# Minibinder designs against a Pseudoalteromonas glyoxalase

The target is a glyoxalase from Pseudoalteromonas.

Target sequence: MYLFKDYKKIDHLAIAVTDLDAAIKYHQDVLGFELDSIRETKGKLTSMRSAVMASEEFSVVLLVSNSEGSQIERYIEQYGTGVQHVAFQVEGIENVYEELQKKGMEFSTEILCSAGLKQVFSKRDANTGMMYEFIERDGNFSFEDSNINRLFEQLESGESY

Starting binder: NKLSLRAFGIYMGIHTIMLLEAESEEEMDDIIDDLVDLGEEFGEEFAQDVRQSMEDLKESKLQ

Backbone model:
């Protein structure tokens, strides 16, 4: 069974870089992306900076280590700079998740329902350094929809009712 | 504020990946706190939904 019809587009991809300011400038001035936001992830131990570069249909996220020992630094040490993850926007994420499991894909999560979206994450492949995210965005999602999905997941996990 | 809900979804994914690859419970807690703080831009109920989701994921990882 083909999953091709369930994939809508690349929603975003995240690139681990060593020089965030230079990468932002290149994506703006050469590639024509718009800088949507820059954020610093706070932590007691380490931090990173993230820049979301937007186009009409997808985003490129640029990730740089902000201090020694960060997760981005560890990623670059193990895999080098490059695409740290890709997110496919899908329709019918429950079916996509089930079909990919049947085909042998290993997942790090169950389907996560929060913030008006559904997401699921593959395991990181040691050979390529890639992690696949699958995301379904619903323009009408609410907090109640997220809670309802969590309830259904509990019922599906085998509790009698 | 400038942060779109679409961009928050991207940061939600980034923090989820960071939590999955965290090496200590302290690192997990830092990641969750940071994402929840970002979510507060969308209101207290939104941020609480985010916290609950990430705490559930943390518990699943620690099992």
């Amino acid at each position: 069974m083909y999953l091709f019809k369930d994939y809508k587009k690349i929603d975003h991809l995240a690139i681990a870089v060593t020089d965030l300011d230079a990468a932002i400038k290149y994506h703006q001035d050469v590639l024509g992306f718009e800088l949507d936001s820059i954020r610093e992830t706070k932590g007691k131990l380490t931090s990173m900076r993230s820049a979301v570069m937007a186009s009409e249909e997808f985003s490129v996220v640029l990730l740089v280590s902000n201090s020694e020992g960060s997760q981005i630094e560890r990623y670059i040490e193990q895999y080098g700079t490059g695409v740290q993850h890709v997110a496919f926007q899908v329709e019918g994420i429950e079916n996509v998740y089930e079909e990919l499991q049947k085909k042998g894909m290993e997942f790090s999560t169950e389907i996560l329902c929060s913030a008006g979206l559904k997401q699921v994450f593959s395991k990181r492949d040691a050979n390529t350094g890639m992690m696949y995210e699958f995301i379904e965005r619903d323009g009408n999602f609410s907090f109640e929809d997220s809670n309802i999905n969590r309830l259904f997941e509990q019922l599906e996990s085998g509790e009698s009712y | 504020n400038k942060l779109s809900l679409r961009a928050f979804g991207i940061y939600m994914g980034i923090h989820t990946i960071m939590l999955l690859e965290a090496e200590s419970e302290e690192e997990m807690d830092d990641i969750i706190d940071d994402l929840v703080d970002l979510g507060e831009e969308f209101g207290e109920e939104f941020a609480q939904d985010v916290r609950q989701s990430m705490e559930d994921l943390k518990e699943s990882k620690l099992q």

All structures here are predicted, and the binding outcomes are computed from them rather than measured.

## Design 1

The predicted effect of Met12→Leu + Glu21→Gln + Glu26→Lys + Asp49→Glu on binding is strongly detrimental. Neutral Gln21 gives up the salt bridge to target Arg124, and Glu49 loses the aspartate's hydrogen bonds to target Ser114 and Ala115. Leu12 settles against target Ser114, while Lys26 finds no steady partner. The lost polar contacts are plausible causes, though we cannot separate them. The starting binder remains the incumbent.

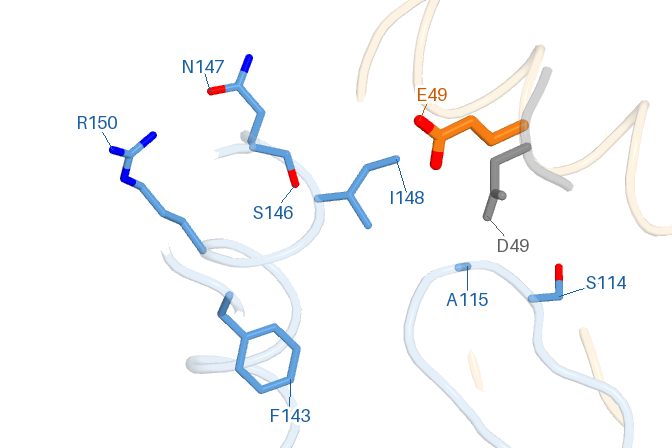
Asp49→Glu near target Ser114 and Ala115, with the old side chain gray, the new one orange and target residues blue. Dashes in these pictures mark polar contacts in a single prediction; the text counts only contacts that most of the models share.

## Design 2

The Arg6→Ser + Tyr11→Arg + Glu27→Ala + Asp34→Glu variant is predicted to bind more weakly than the incumbent. Ser6 drops the hydrogen bonds to target Asp11 and Ser59. Arg11 bonds to target Ser37 and Ser50 but loses the ring's packing on Val52, and Glu34 no longer bonds to the target's Lys42 backbone. With Ala27, target Arg74 loses its salt bridges to both binder positions 27 and 23, which may contribute.

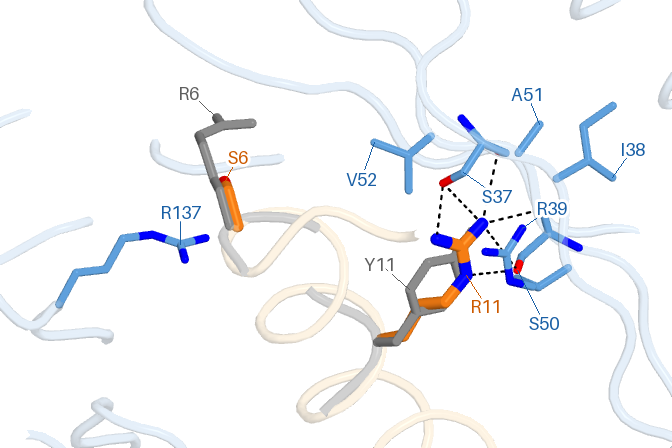
Tyr11→Arg and Arg6→Ser, with target Ser37, Arg39, Ser50, Val52 and Arg137.

## Design 3

With Arg6→Glu + Glu41→Met applied, modelled binding is maintained, and the incumbent stays. Position 6 trades its hydrogen bonds to target Asp11 and Ser59 for one from its backbone to target Arg137, and no longer puts a positive charge beside that arginine. These effects may cancel. Binder residue 41 makes no steady contact in either form.

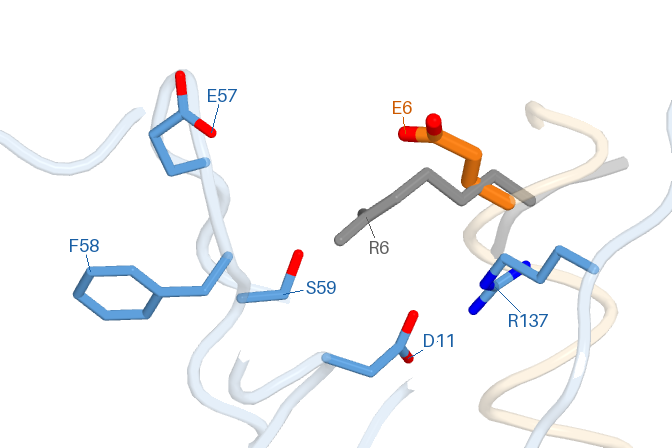
Arg6→Glu beside target Asp11, Ser59 and Arg137.

## Design 4

The Leu5→Arg + Ile14→Leu + Glu23→Leu + Glu26→Leu variant is expected to bind far less tightly than the incumbent. The prediction cannot place this binder with confidence, so there are no new contacts to read. Leu23 cannot keep the salt bridge to target Arg74, and Leu14 reshapes a side chain near target Met48, Val61 and Leu63, but the cause is unresolved.

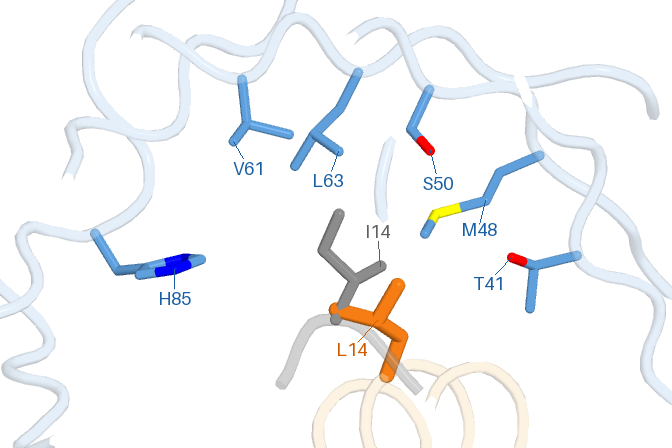
Ile14→Leu among target Met48, Val61, Leu63 and His85.

## Design 5

Asp49→Glu + Ser53→Val, both in the binder's third helix, has a neutral influence on predicted binding, leaving the incumbent in place. Glu49 keeps the hydrogen bond to the target's Ala115 backbone but loses the one to Ser114. Val53 adds nonpolar contact with target Leu112, which the serine lacked. Since Glu49 is tolerated here, it seems unlikely to explain design 1 alone.

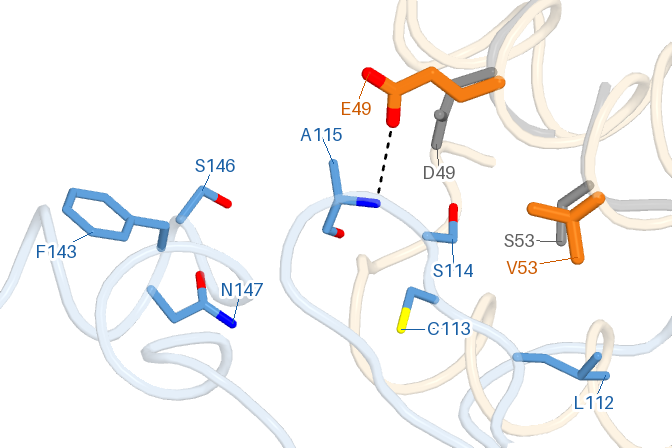
Asp49→Glu and Ser53→Val along target Leu112, Ser114 and Ala115.

## Design 6

Glu26→Asn + Leu57→Val is predicted to leave the binder just as able to bind, so neither change is kept. Position 26 only grazes the target before and after. The shorter Val57 lets go of target Thr109 but still rests on Leu112, which appears to be enough.

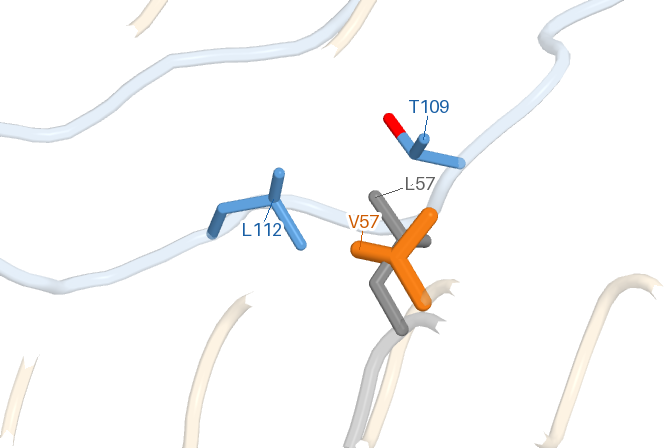
Leu57→Val facing target Thr109 and Leu112.

## Design 7

The computed effect of Arg6→Ser + Ala7→Glu + Asp34→Gln + Ser53→Val is favorable, and this becomes the incumbent. Where the alanine hardly reached the target, Glu7 forms a salt bridge with target Arg39, bonds to Ser37 and packs on Val52. Gln34 trades contacts with target Thr41 and the Lys42 backbone for packing along Lys42 and Gly43 and a bond to the Thr46 backbone.

Val53 covers target Leu112 and Ser114, and Ser6 bonds through its backbone to target Arg137. Both appeared earlier in designs that brought no gain, so Glu7 and Gln34 are the likelier contributors, although neither is isolated.

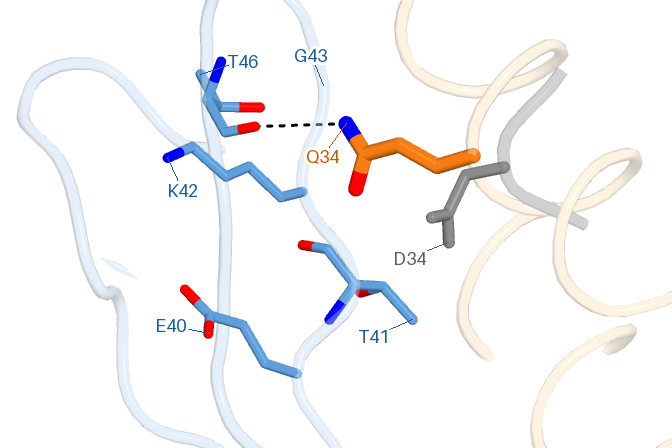
Asp34→Gln beside target Thr41, Lys42, Gly43 and Thr46.

## Design 8

The Gly13→Asn + Glu21→Trp variant is predicted to show much weaker binding than the incumbent. Asn13 adds hydrogen bonds to target His12, Gln119 and Glu133, and Trp21 packs against target Gln71, Tyr75 and Tyr79. These gains do not explain the result. However, the salt bridge to target Arg124 disappears, as in design 1, and so does the bond from the binder's Gly9 backbone to target Gln119. A side chain at 13 may crowd a close approach of the helix.

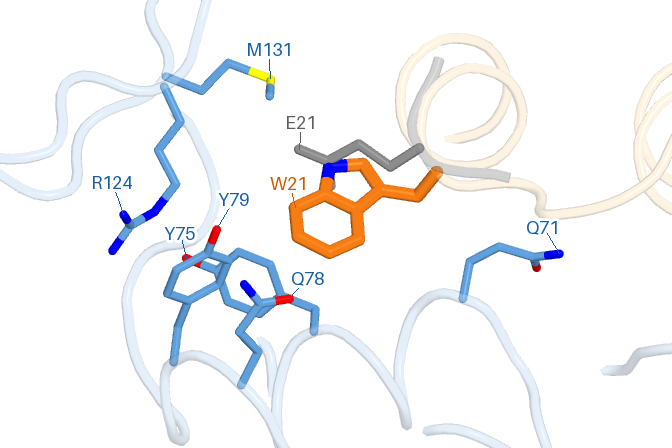
Glu21→Trp with target Gln71, Tyr75, Tyr79 and Arg124.

## Design 9

With Met12→Arg + Thr16→Ala applied, modelled binding is enhanced, and both changes pass into the new incumbent. The methionine simply lay against target Gln119. Arg12 hydrogen-bonds to Gln119, Ser114 and the backbones of Leu112 and Leu117 on the target, a good use of a long side chain tipped with donors. Ala16 keeps the threonine's contact with target Phe121. The arginine network is the apparent gain, though the smaller neighbor could help.

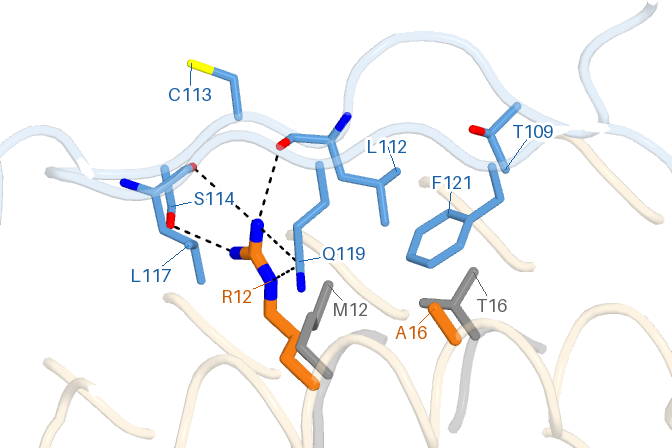
Met12→Arg and Thr16→Ala with target Leu112, Ser114, Leu117, Gln119 and Phe121.

## Design 10

The Gly9→Leu + Leu20→Gln variant is expected to bind much less tightly than the incumbent. Leu9 keeps its backbone bond to target Gln119 and adds packing on Leu117, Ile135 and Arg137. Meanwhile, binder Arg12 loses its bonds to target Leu112 and Ser114, suggesting that the leucine intrudes on its space. Polar Gln20 stays on target Ser108 and Thr109 but leaves Phe121, another possible cost.

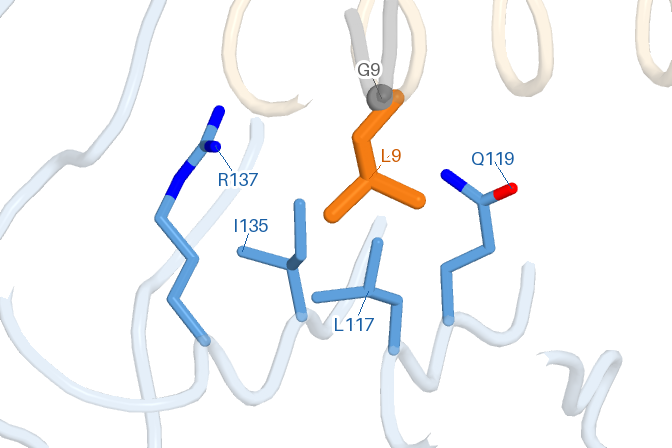
Gly9→Leu among target Leu117, Gln119, Ile135 and Arg137.

## Design 11

Gly13→Phe + Met18→Gln, within the binder's first helix, strongly disfavors predicted binding. Phe13 presses against target His12 and Glu133, an awkwardly polar setting for a benzene ring, and binder Arg12 loses hold of target Leu117. Gln18 retains target Gln71 but gives up the methionine's packing on Met48. Both a polar and an aromatic residue at 13 now accompany large losses, which points to size, though neither is tested alone.

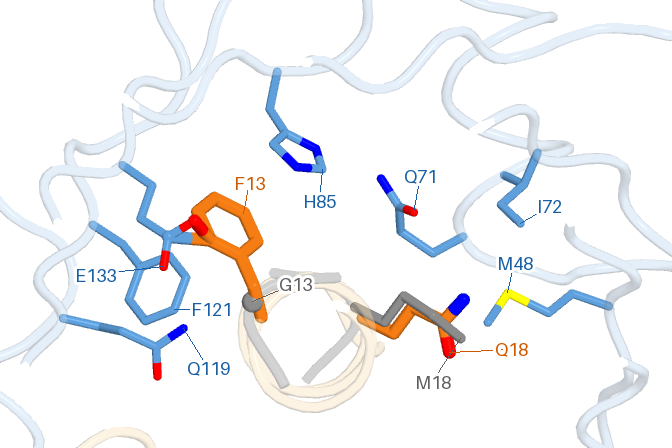
Gly13→Phe and Met18→Gln with target Met48, Gln71, Phe121 and Glu133.

## Design 12

Lys2→Glu + Leu5→Gln + Glu23→Asp + Gln34→His is predicted to leave the binder less able to bind than the incumbent. Position 2 stays peripheral, Gln5 gains a bond to the target's Phe141 backbone, and Asp23 preserves the salt bridge to target Arg74. His34 engages more of the target than the glutamine did, from Thr41 to Met48. Binder Arg12, Ile14 and His15 each lose a contact, but the contacts give no clear reason for the decline.

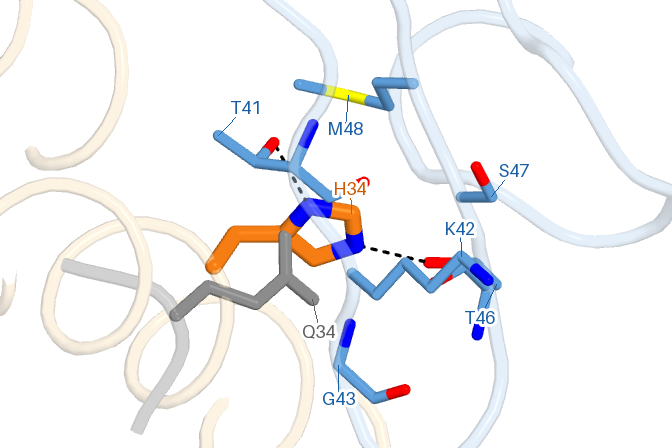
Gln34→His against target Thr41, Gly43, Thr46 and Met48.

## Design 13

The predicted effect of Ser6→Trp + Ser60→Glu is favorable, giving a new incumbent. Trp6 keeps the serine's backbone bond to target Arg137 and spreads its ring over that residue and Phe141 through Glu144. Binder Leu5 and Phe46 join in, packing on target Asn140 and Phe141 respectively.

Glu60 reaches target Thr109 and bonds to the Glu110 backbone, where the serine made no steady contact, despite the like charges. Burying surface under the indole is an attractive explanation, but either change may contribute.

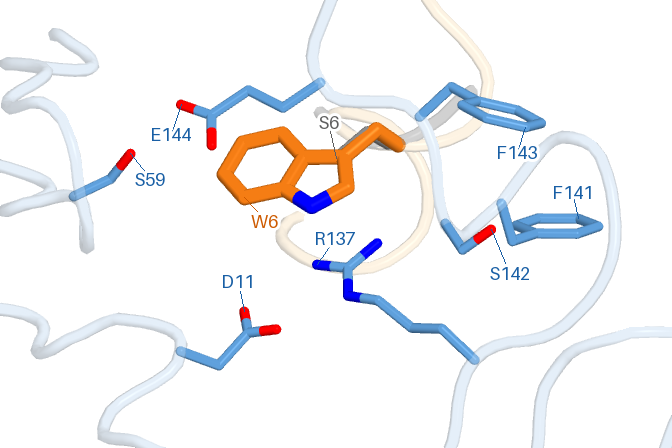
Ser6→Trp with target Arg137, Phe141, Ser142, Phe143 and Glu144.

## Design 14

The Tyr11→Pro + Asp30→Asn variant is expected to bind far more weakly than the incumbent. Pro11 abandons the tyrosine's contacts with target Arg39 and Ser50, and the binder shifts in its site. Asn30 preserves the aspartate's hydrogen bonds to the target backbone from Lys44 to Thr46. That makes the proline the stronger suspect, since it also lacks the amide hydrogen a helix needs.

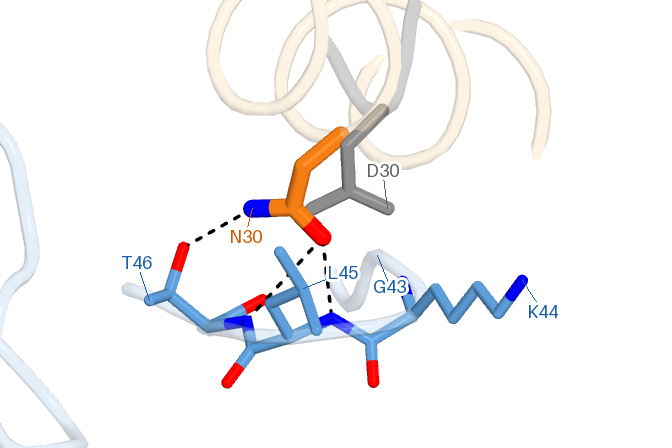
Asp30→Asn at the target loop of Gly43, Lys44, Leu45 and Thr46.

## Design 15

With Lys2→Gly + Ile10→Ser + Glu26→Gln + Val53→Ala applied, computed binding is reduced relative to the incumbent. Ser10 gains a hydrogen bond to target Arg137 but loses the isoleucine's packing on Val61, and Ala53 scarcely reaches target Leu112. Gly2 adds a backbone bond to target Arg39, while Gln26 stays on target Leu45. The new polar bonds seem not to repay the lost nonpolar contact.

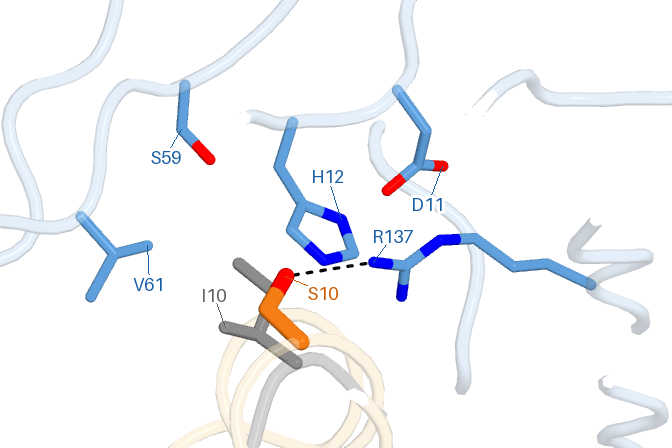
Ile10→Ser near target His12, Val61 and Arg137.

## Design 16

The Ile10→Lys + Glu23→Asp + Gln34→Phe + Leu57→Met variant is predicted to bind far less tightly than the incumbent. Lys10 bonds to target Ser59 but leaves Val61 and brings a positive charge close to Arg137. Phe34 moves onto target Glu40 and Thr41, forfeiting the glutamine's hydrogen bonds to Thr46, and the binder shifts. Asp23 and Met57 keep their predecessors' contacts, so positions 10 and 34 are the likelier causes.

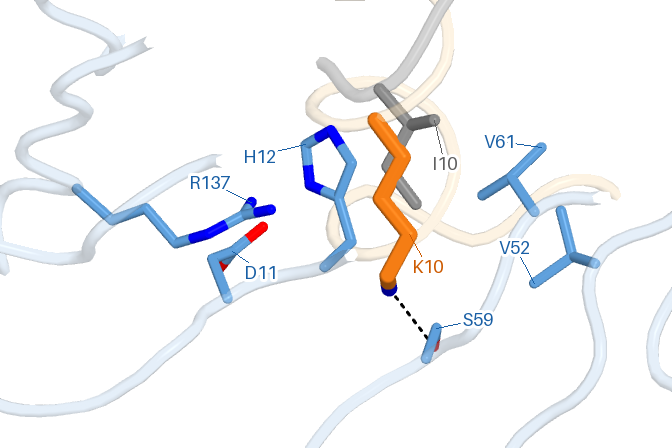
Ile10→Lys near target His12, Ser59, Val61 and Arg137.

## What this target wants from a binder

Design 13 is the best overall, with a confidently modelled interface and much stronger predicted binding than the start. It carries Arg6→Trp + Ala7→Glu + Met12→Arg + Thr16→Ala + Asp34→Gln + Ser53→Val + Ser60→Glu.

Final binder: NKLSLWEFGIYRGIHAIMLLEAESEEEMDDIIDQLVDLGEEFGEEFAQDVRQVMEDLKEEKLQ

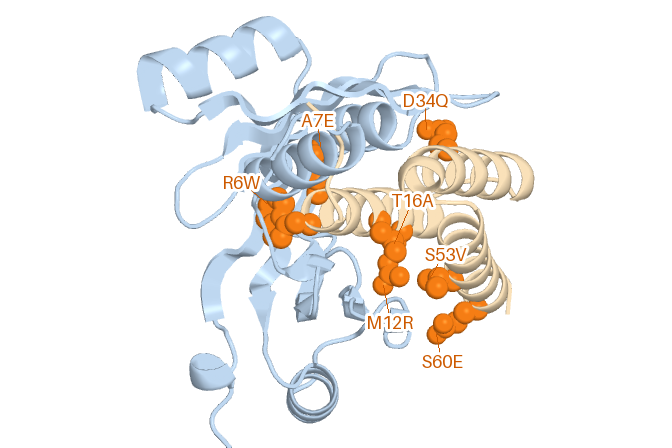
The whole final complex, with the target pale blue, the binder pale orange and the changed side chains as orange spheres.

The binder's first helix carries most of the interface. The predictions favor a large aromatic at 6 over target Arg137 and Phe141, Tyr11 against target Arg39, and Arg12 bonding around target Ser114 and Gln119. They favor nonpolar residues at binder positions 10, 18 and 20, facing target Val61, Met48 and Phe121 respectively, and acids at 7 and 21, paired with target Arg39 and Arg124.

Beyond that helix, the best design places acids at 23 and 27 beside target Arg74, hydrogen-bonding Asp30 and Gln34 along the target loop ending at Thr46, and aliphatic residues at 53 and 57 on target Leu112. Its Glu60 extends the contact to the target's Glu110 backbone.

Because every design combines changes, these preferences are inferences. The predictions argue against replacing the binder's Gly9 or Gly13 with larger residues, putting proline in its first helix, making position 10 polar or removing the charge at 21. Extra contacts at one position are a poor guide when established ones nearby give way.